# Interface mutations in a nanobody against a PPC domain protein

## The starting interface

The starting design is a 114-residue nanobody modelled against a PPC domain-containing protein from the FCB group of bacteria. Residues are numbered sequentially along each chain, not by an antibody scheme.

Target sequence: MYSYKKIGNRFIVSLKNGTEIVKALQHFCKEMNIRSGIIAGIGSIDEIRLRFFNAKTKQYSSQQFQEQMEIANLMGNISTYNKDIYLHIHITLGRSDYSAIAGHLLSATISGTGEFLVEDFDADMMRYYNSELGVNYYDFE

Starting nanobody: DVQLQESGGGLVQAGGSLRLSCAASGSTSSIIYMGWWRQAPGKEREFVARISPTGFTSLADSVKGRFTISIDSAENTLALQMNRLKPEDTAVYYCFAFSDDYYWGQGTQVTVSS

All structures and outcomes here are computed from models of the interface, not measured.

CDR1 and CDR2 lie against target strands carrying Asp46, Glu47, Arg49, Gln66 and Thr109, while CDR3 meets target Met1, Glu20 and the helical Lys23. The framework also takes part: binder Trp37 and Phe47 cover the target loop around Gly18, binder Glu44 pairs with target Lys16, and binder Trp104 rests on target Met1.

## The target's strands and Lys23

The F56D/D101E variant is predicted to be an impaired binder relative to the starting design, which serves as the template. In the template, CDR2 Phe56 lies against target Asp46 and Gln66, and CDR3 Asp101 touches target Lys23. The variant cannot be placed reliably, but a carboxylate at position 56 may be repelled by target Asp46.

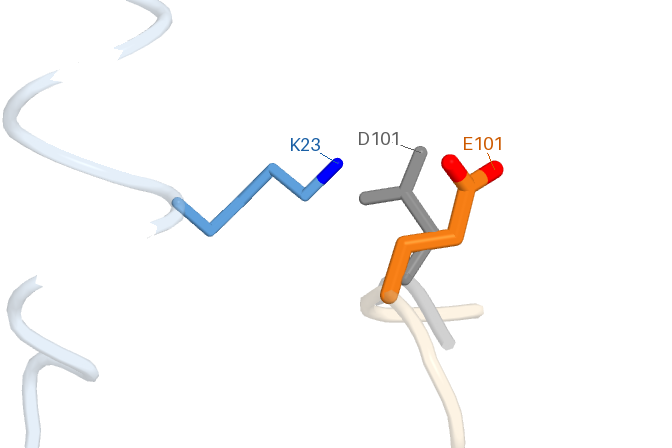
D101E overlaid on the template pose near target Lys23, with the old side chain gray, the new one orange and the target blue. These views use one predicted model apiece and draw its polar contacts as dashes; only those that persist from model to model count as bonds in the text.

For F56Q/D101E, predicted affinity decreases relative to the template. Glutamine avoids the added charge at binder position 56, yet the pose is again uncertain. Repulsion alone therefore cannot explain both results; the lost ring, the longer acid at position 101, or both may be responsible.

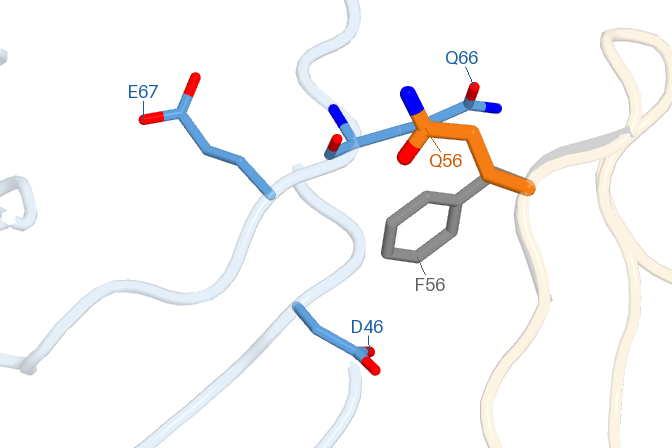
F56Q overlaid on the template pose, with target Asp46, Gln66 and Glu67.

With I32Y/R50Y, modelled binding comes out weaker than for the template. CDR1 Ile32 originally contacts target Glu47 and Arg49, while CDR2 Arg50 forms a salt bridge with target Asp46. The new contacts are unresolved, but tyrosine cannot supply the positive charge that presumably suits this acidic patch.

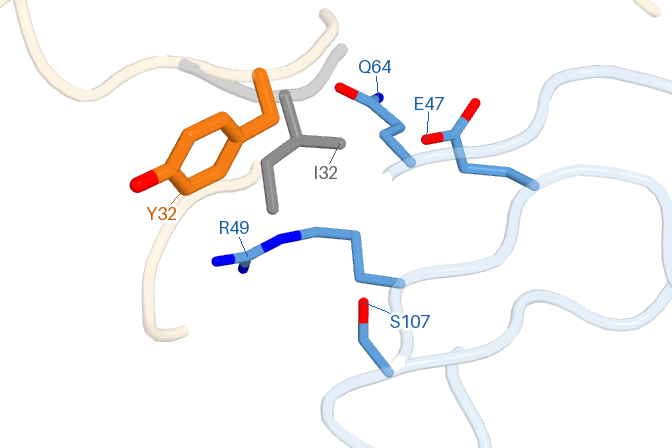
I32Y on the template pose, among target Glu47, Arg49, Gln64 and Ser107.

The nanobody with Y33F/R50L is expected to bind less avidly than the template. It gives up both the CDR1 hydroxyl that hydrogen-bonds to target Thr109 and the arginine that pairs with target Asp46. No dependable pose emerges, and the two losses cannot be separated here.

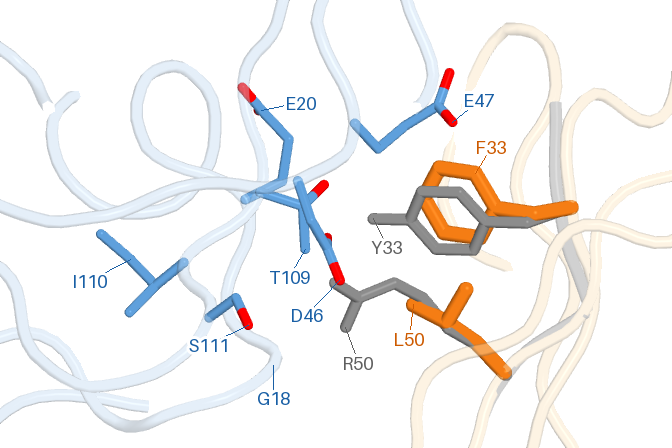
Y33F/R50L on the template pose, near target Asp46, Glu47 and Thr109.

Predicted binding by F56W/S58T trails that of the template. Both CDR2 positions originally meet target Asp46, Phe56 through packing and Ser58 through a hydrogen bond. The replacements keep similar chemistry but add bulk, so crowding is possible, although the model is too uncertain to show it.

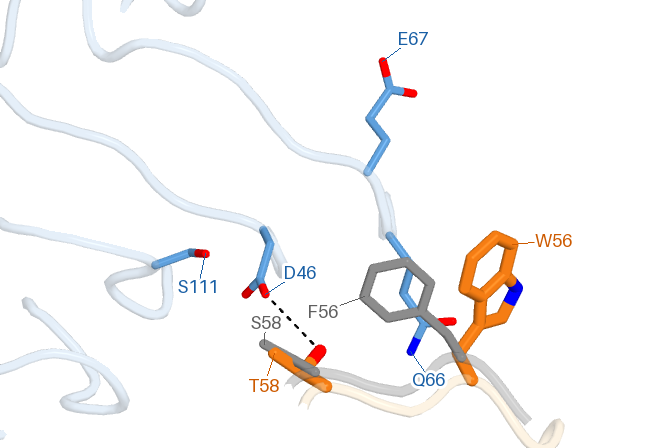
F56W/S58T with target Asp46, Gln66, Glu67 and Ser111.

Given S52D/F56L, the model expects diminished binding. In the template, CDR2 Ser52 hydrogen-bonds to target Gln66, which binder Phe56 also touches. The variant has no clear placement; plausibly, aspartate is unwelcome near the target's acids, and leucine covers the surface less well than a ring.

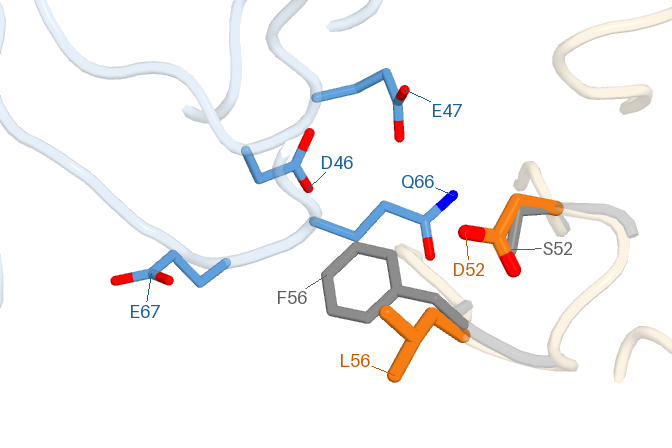
S52D/F56L on the template pose, beside target Asp46, Glu47 and Gln66.

## CDR1 and the CDR3 patch around target Glu20

Y33R/F98K is computed to be an impaired binder. Binder Tyr33 and CDR3 Phe98 originally rest against target Glu47 and Glu20, respectively. Positive charges might seem complementary, yet they yield no credible pose. This suggests that the glutamates serve partly as packing surfaces for rings.

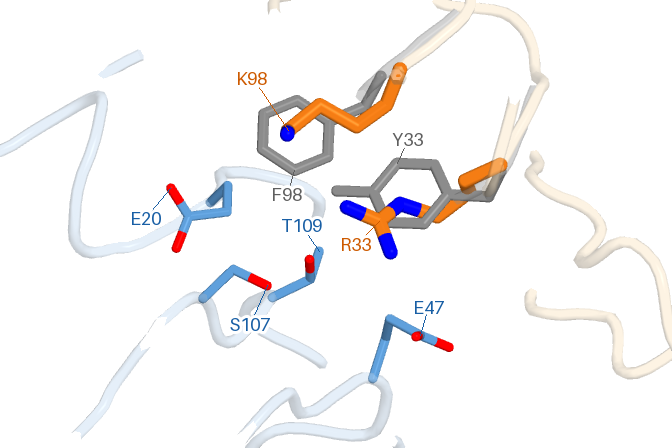
Y33R/F98K on the template pose, with target Glu20, Glu47, Ser107 and Thr109.

For I32T/Y33F/Y102W, predicted affinity falls below the template's. Besides altering both CDR1 contacts with target Glu47, the variant replaces CDR3 Tyr102, which nestles against target Met1, Glu20 and Lys23 and hydrogen-bonds to the Glu20 backbone. Tryptophan may not reproduce that geometry, but its contacts remain undetermined.

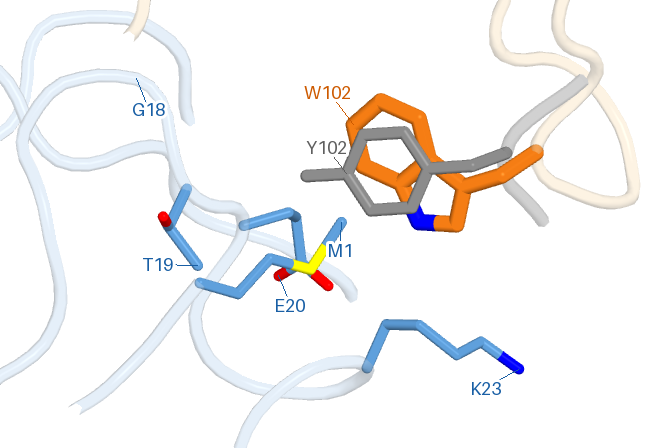
Y102W on the template pose, near target Met1, Glu20 and Lys23.

With I32G/D101S/Y102R, computed binding comes out weaker than for the template. Glycine removes the side chain that meets target Glu47 and Arg49, while the CDR3 mutations remove an acid and add a base near target Lys23. Lost packing and repulsion are both plausible, though no reliable structure distinguishes them.

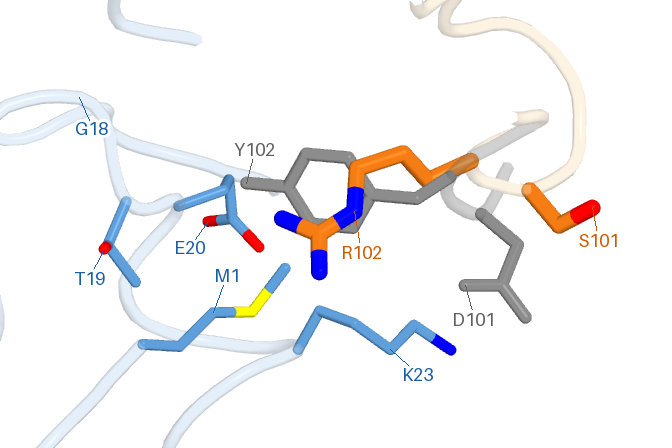
D101S/Y102R on the template pose, near target Met1, Glu20 and Lys23.

## Around target Asp46 and Glu47

The nanobody with Y33F/F56Y/S58P is predicted to bind far more avidly than the template, and it becomes the new template. Binder Phe33 still contacts target Glu47 but loses the hydrogen bond to Thr109. Binder Tyr56 hydrogen-bonds to the backbone of target Asp46 and extends its packing to Glu47. Binder Pro58 only grazes target Asp46, giving up the serine's hydrogen bond.

Unmutated CDR2 residues also gain contacts: Arg50 forms a salt bridge with target Glu47, Ser52 hydrogen-bonds to the same glutamate, and Thr54 settles against target Gln66. CDR2 appears to seat better, although this variant alone cannot assign the credit.

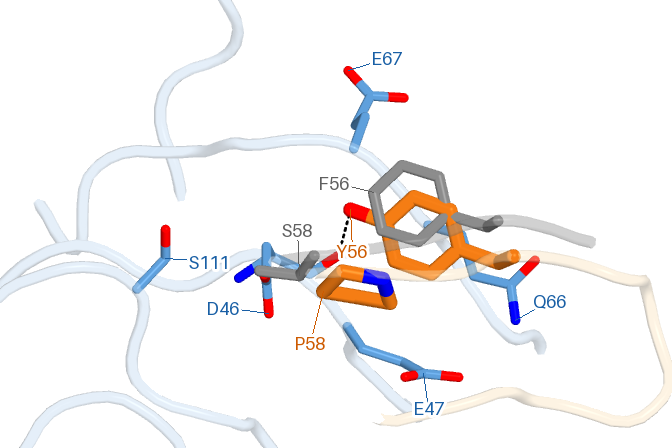
F56Y/S58P with target Asp46, Glu47, Gln66 and Ser111.

Modelled binding by I32L/F33M/R50Y falls far behind that of the new template. Binder Arg50 now bridges to both target Asp46 and Glu47, so tyrosine forfeits both charge pairs. The CDR1 mutations may also disturb packing against target Arg49 and Glu47, but the variant's placement is unresolved.

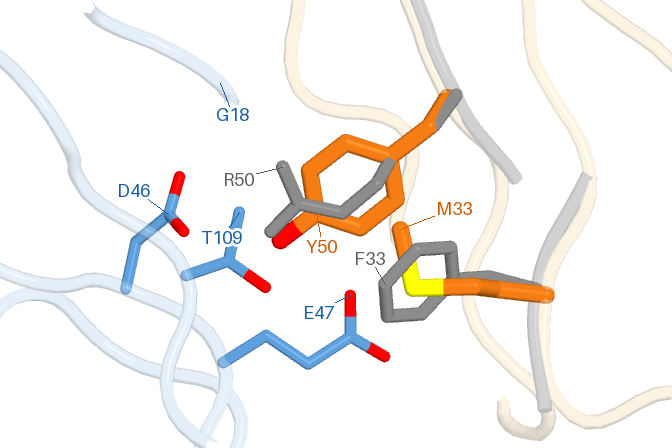
F33M/R50Y on the template pose, with target Asp46, Glu47 and Thr109.

Given Y56M/P58F/D101Y, the model expects greatly diminished binding. The variant loses the ring lying across target Asp46, Glu47 and Gln66, exchanges proline for a bulky residue with a freer backbone, and removes the acid beside target Lys23. Any of these could contribute, and no trustworthy pose narrows the choice.

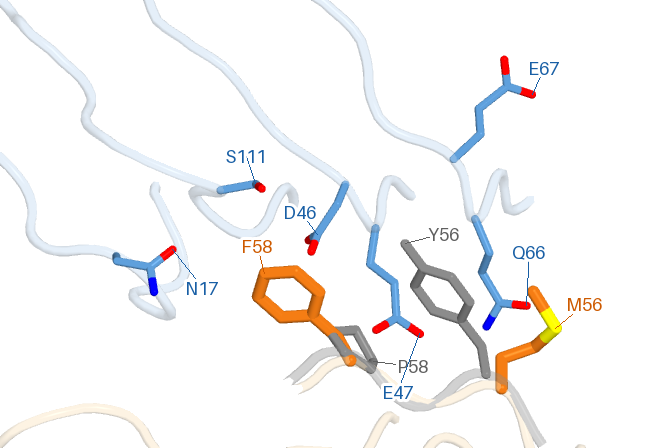
Y56M/P58F on the template pose, near target Asn17, Asp46, Glu47 and Gln66.

F33V/S52R is predicted to be a severely impaired binder. Both positions engage target Glu47 in the template, Phe33 by packing and Ser52 by a hydrogen bond. The new contacts are uncertain, but valine may be too short, and arginine too large for the serine's place despite its complementary charge.

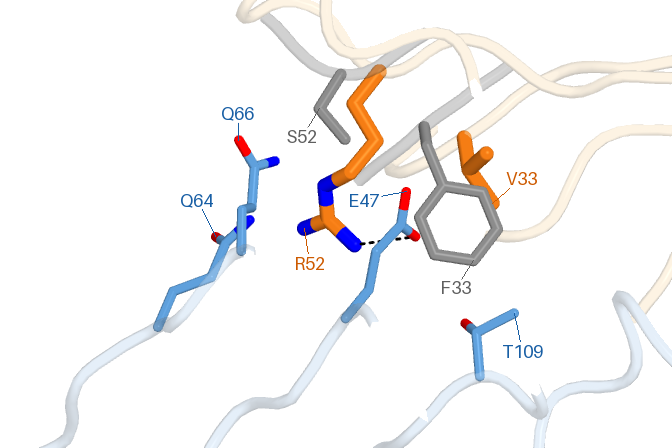
F33V/S52R with target Glu47, Gln64, Gln66 and Thr109.

## Binder Thr54 and the aromatic contacts

For T54Q/F98V/Y102T, predicted affinity drops sharply relative to the template. CDR2 Thr54 originally hydrogen-bonds to target Gln66, and the two CDR3 rings cover target Glu20 and Lys23. The variant cannot be positioned with confidence, but shrinking both rings probably leaves this patch poorly covered.

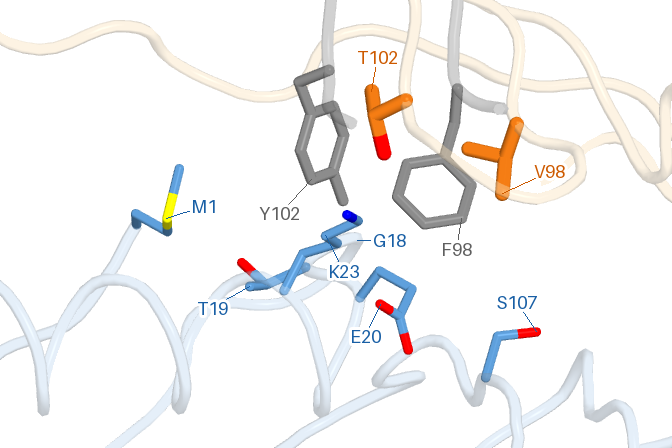
F98V/Y102T with target Met1, Glu20 and Lys23.

With T54S/F98R, modelled binding comes out far weaker than for the template. Serine keeps a hydroxyl but lacks the methyl group that may help contact target Gln66. Arginine could pair with target Glu20, yet it replaces a ring and brings positive charge near target Lys23. Without a settled pose, both explanations are tentative.

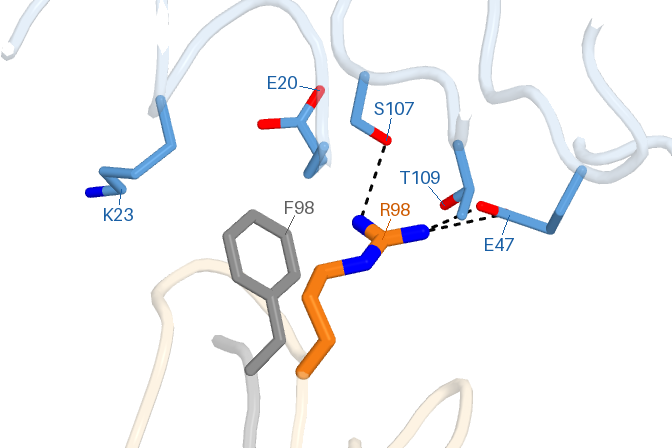
F98R with target Glu20, Lys23, Glu47 and Thr109.

The nanobody with F33Y/Y56F is expected to bind more avidly than the template, and both mutations are kept. Binder Tyr33 regains its hydrogen bond to target Thr109. Binder Phe56 loses the bond to the target Asp46 backbone but still lies across Asp46, Glu47 and Gln66. A hydroxyl may be more useful at position 33 than at 56, although the two changes are not separated.

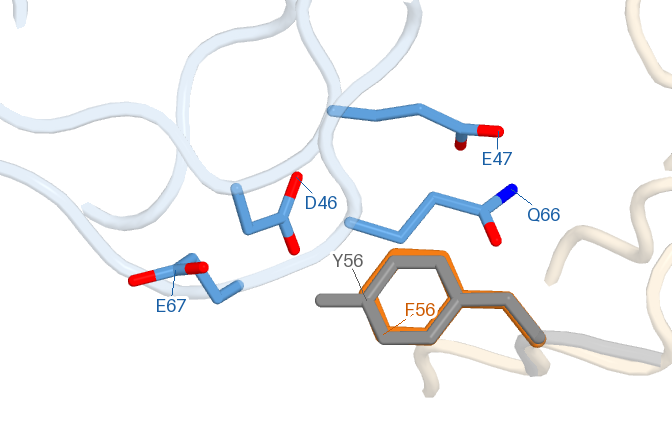
Y56F with target Asp46, Glu47, Gln66 and Glu67.

## The interface as a whole

This last variant is the best overall, and its modelled interface is moderately confident.

Final nanobody: DVQLQESGGGLVQAGGSLRLSCAASGSTSSIIYMGWWRQAPGKEREFVARISPTGFTPLADSVKGRFTISIDSAENTLALQMNRLKPEDTAVYYCFAFSDDYYWGQGTQVTVSS

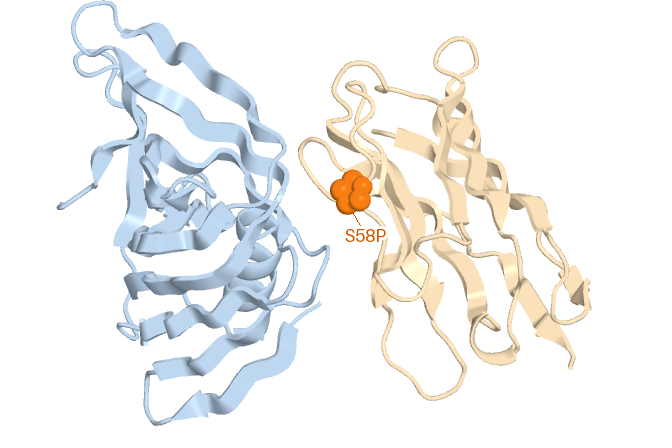
The final complex, with the target pale blue, the binder pale orange and the side chain changed by S58P as orange spheres.

With positions 33 and 56 restored, the design differs from the start only by S58P, which therefore accounts for its large predicted advantage. Proline itself makes little contact with the target. Because its ring restricts the backbone, a reasonable inference is that it holds CDR2 so that binder Arg50, Ser52 and Phe56 all reach target Glu47.

The predictions thus favor a binder with proline at 58, arginine at 50 to pair with target Asp46 and Glu47, and small hydroxyl-bearing residues, Ser52 and Thr54, to bond with target Glu47 and Gln66. They favor aromatic rings at binder positions 33 and 56 over the strands, with Tyr33 and Phe56 the best pairing tried, and at 98 and 102 over target Glu20 and Lys23. Binder Ile32 and Asp101 are retained, and the framework contacts are untested.

Since the other mutations come in groups, these preferences are less certain than that for Pro58. Within that limit, the predictions argue against removing binder Arg50, adding acids to CDR2 near the target's acidic patch, and trading the interface rings for small, aliphatic or charged side chains, even where the charge looks complementary.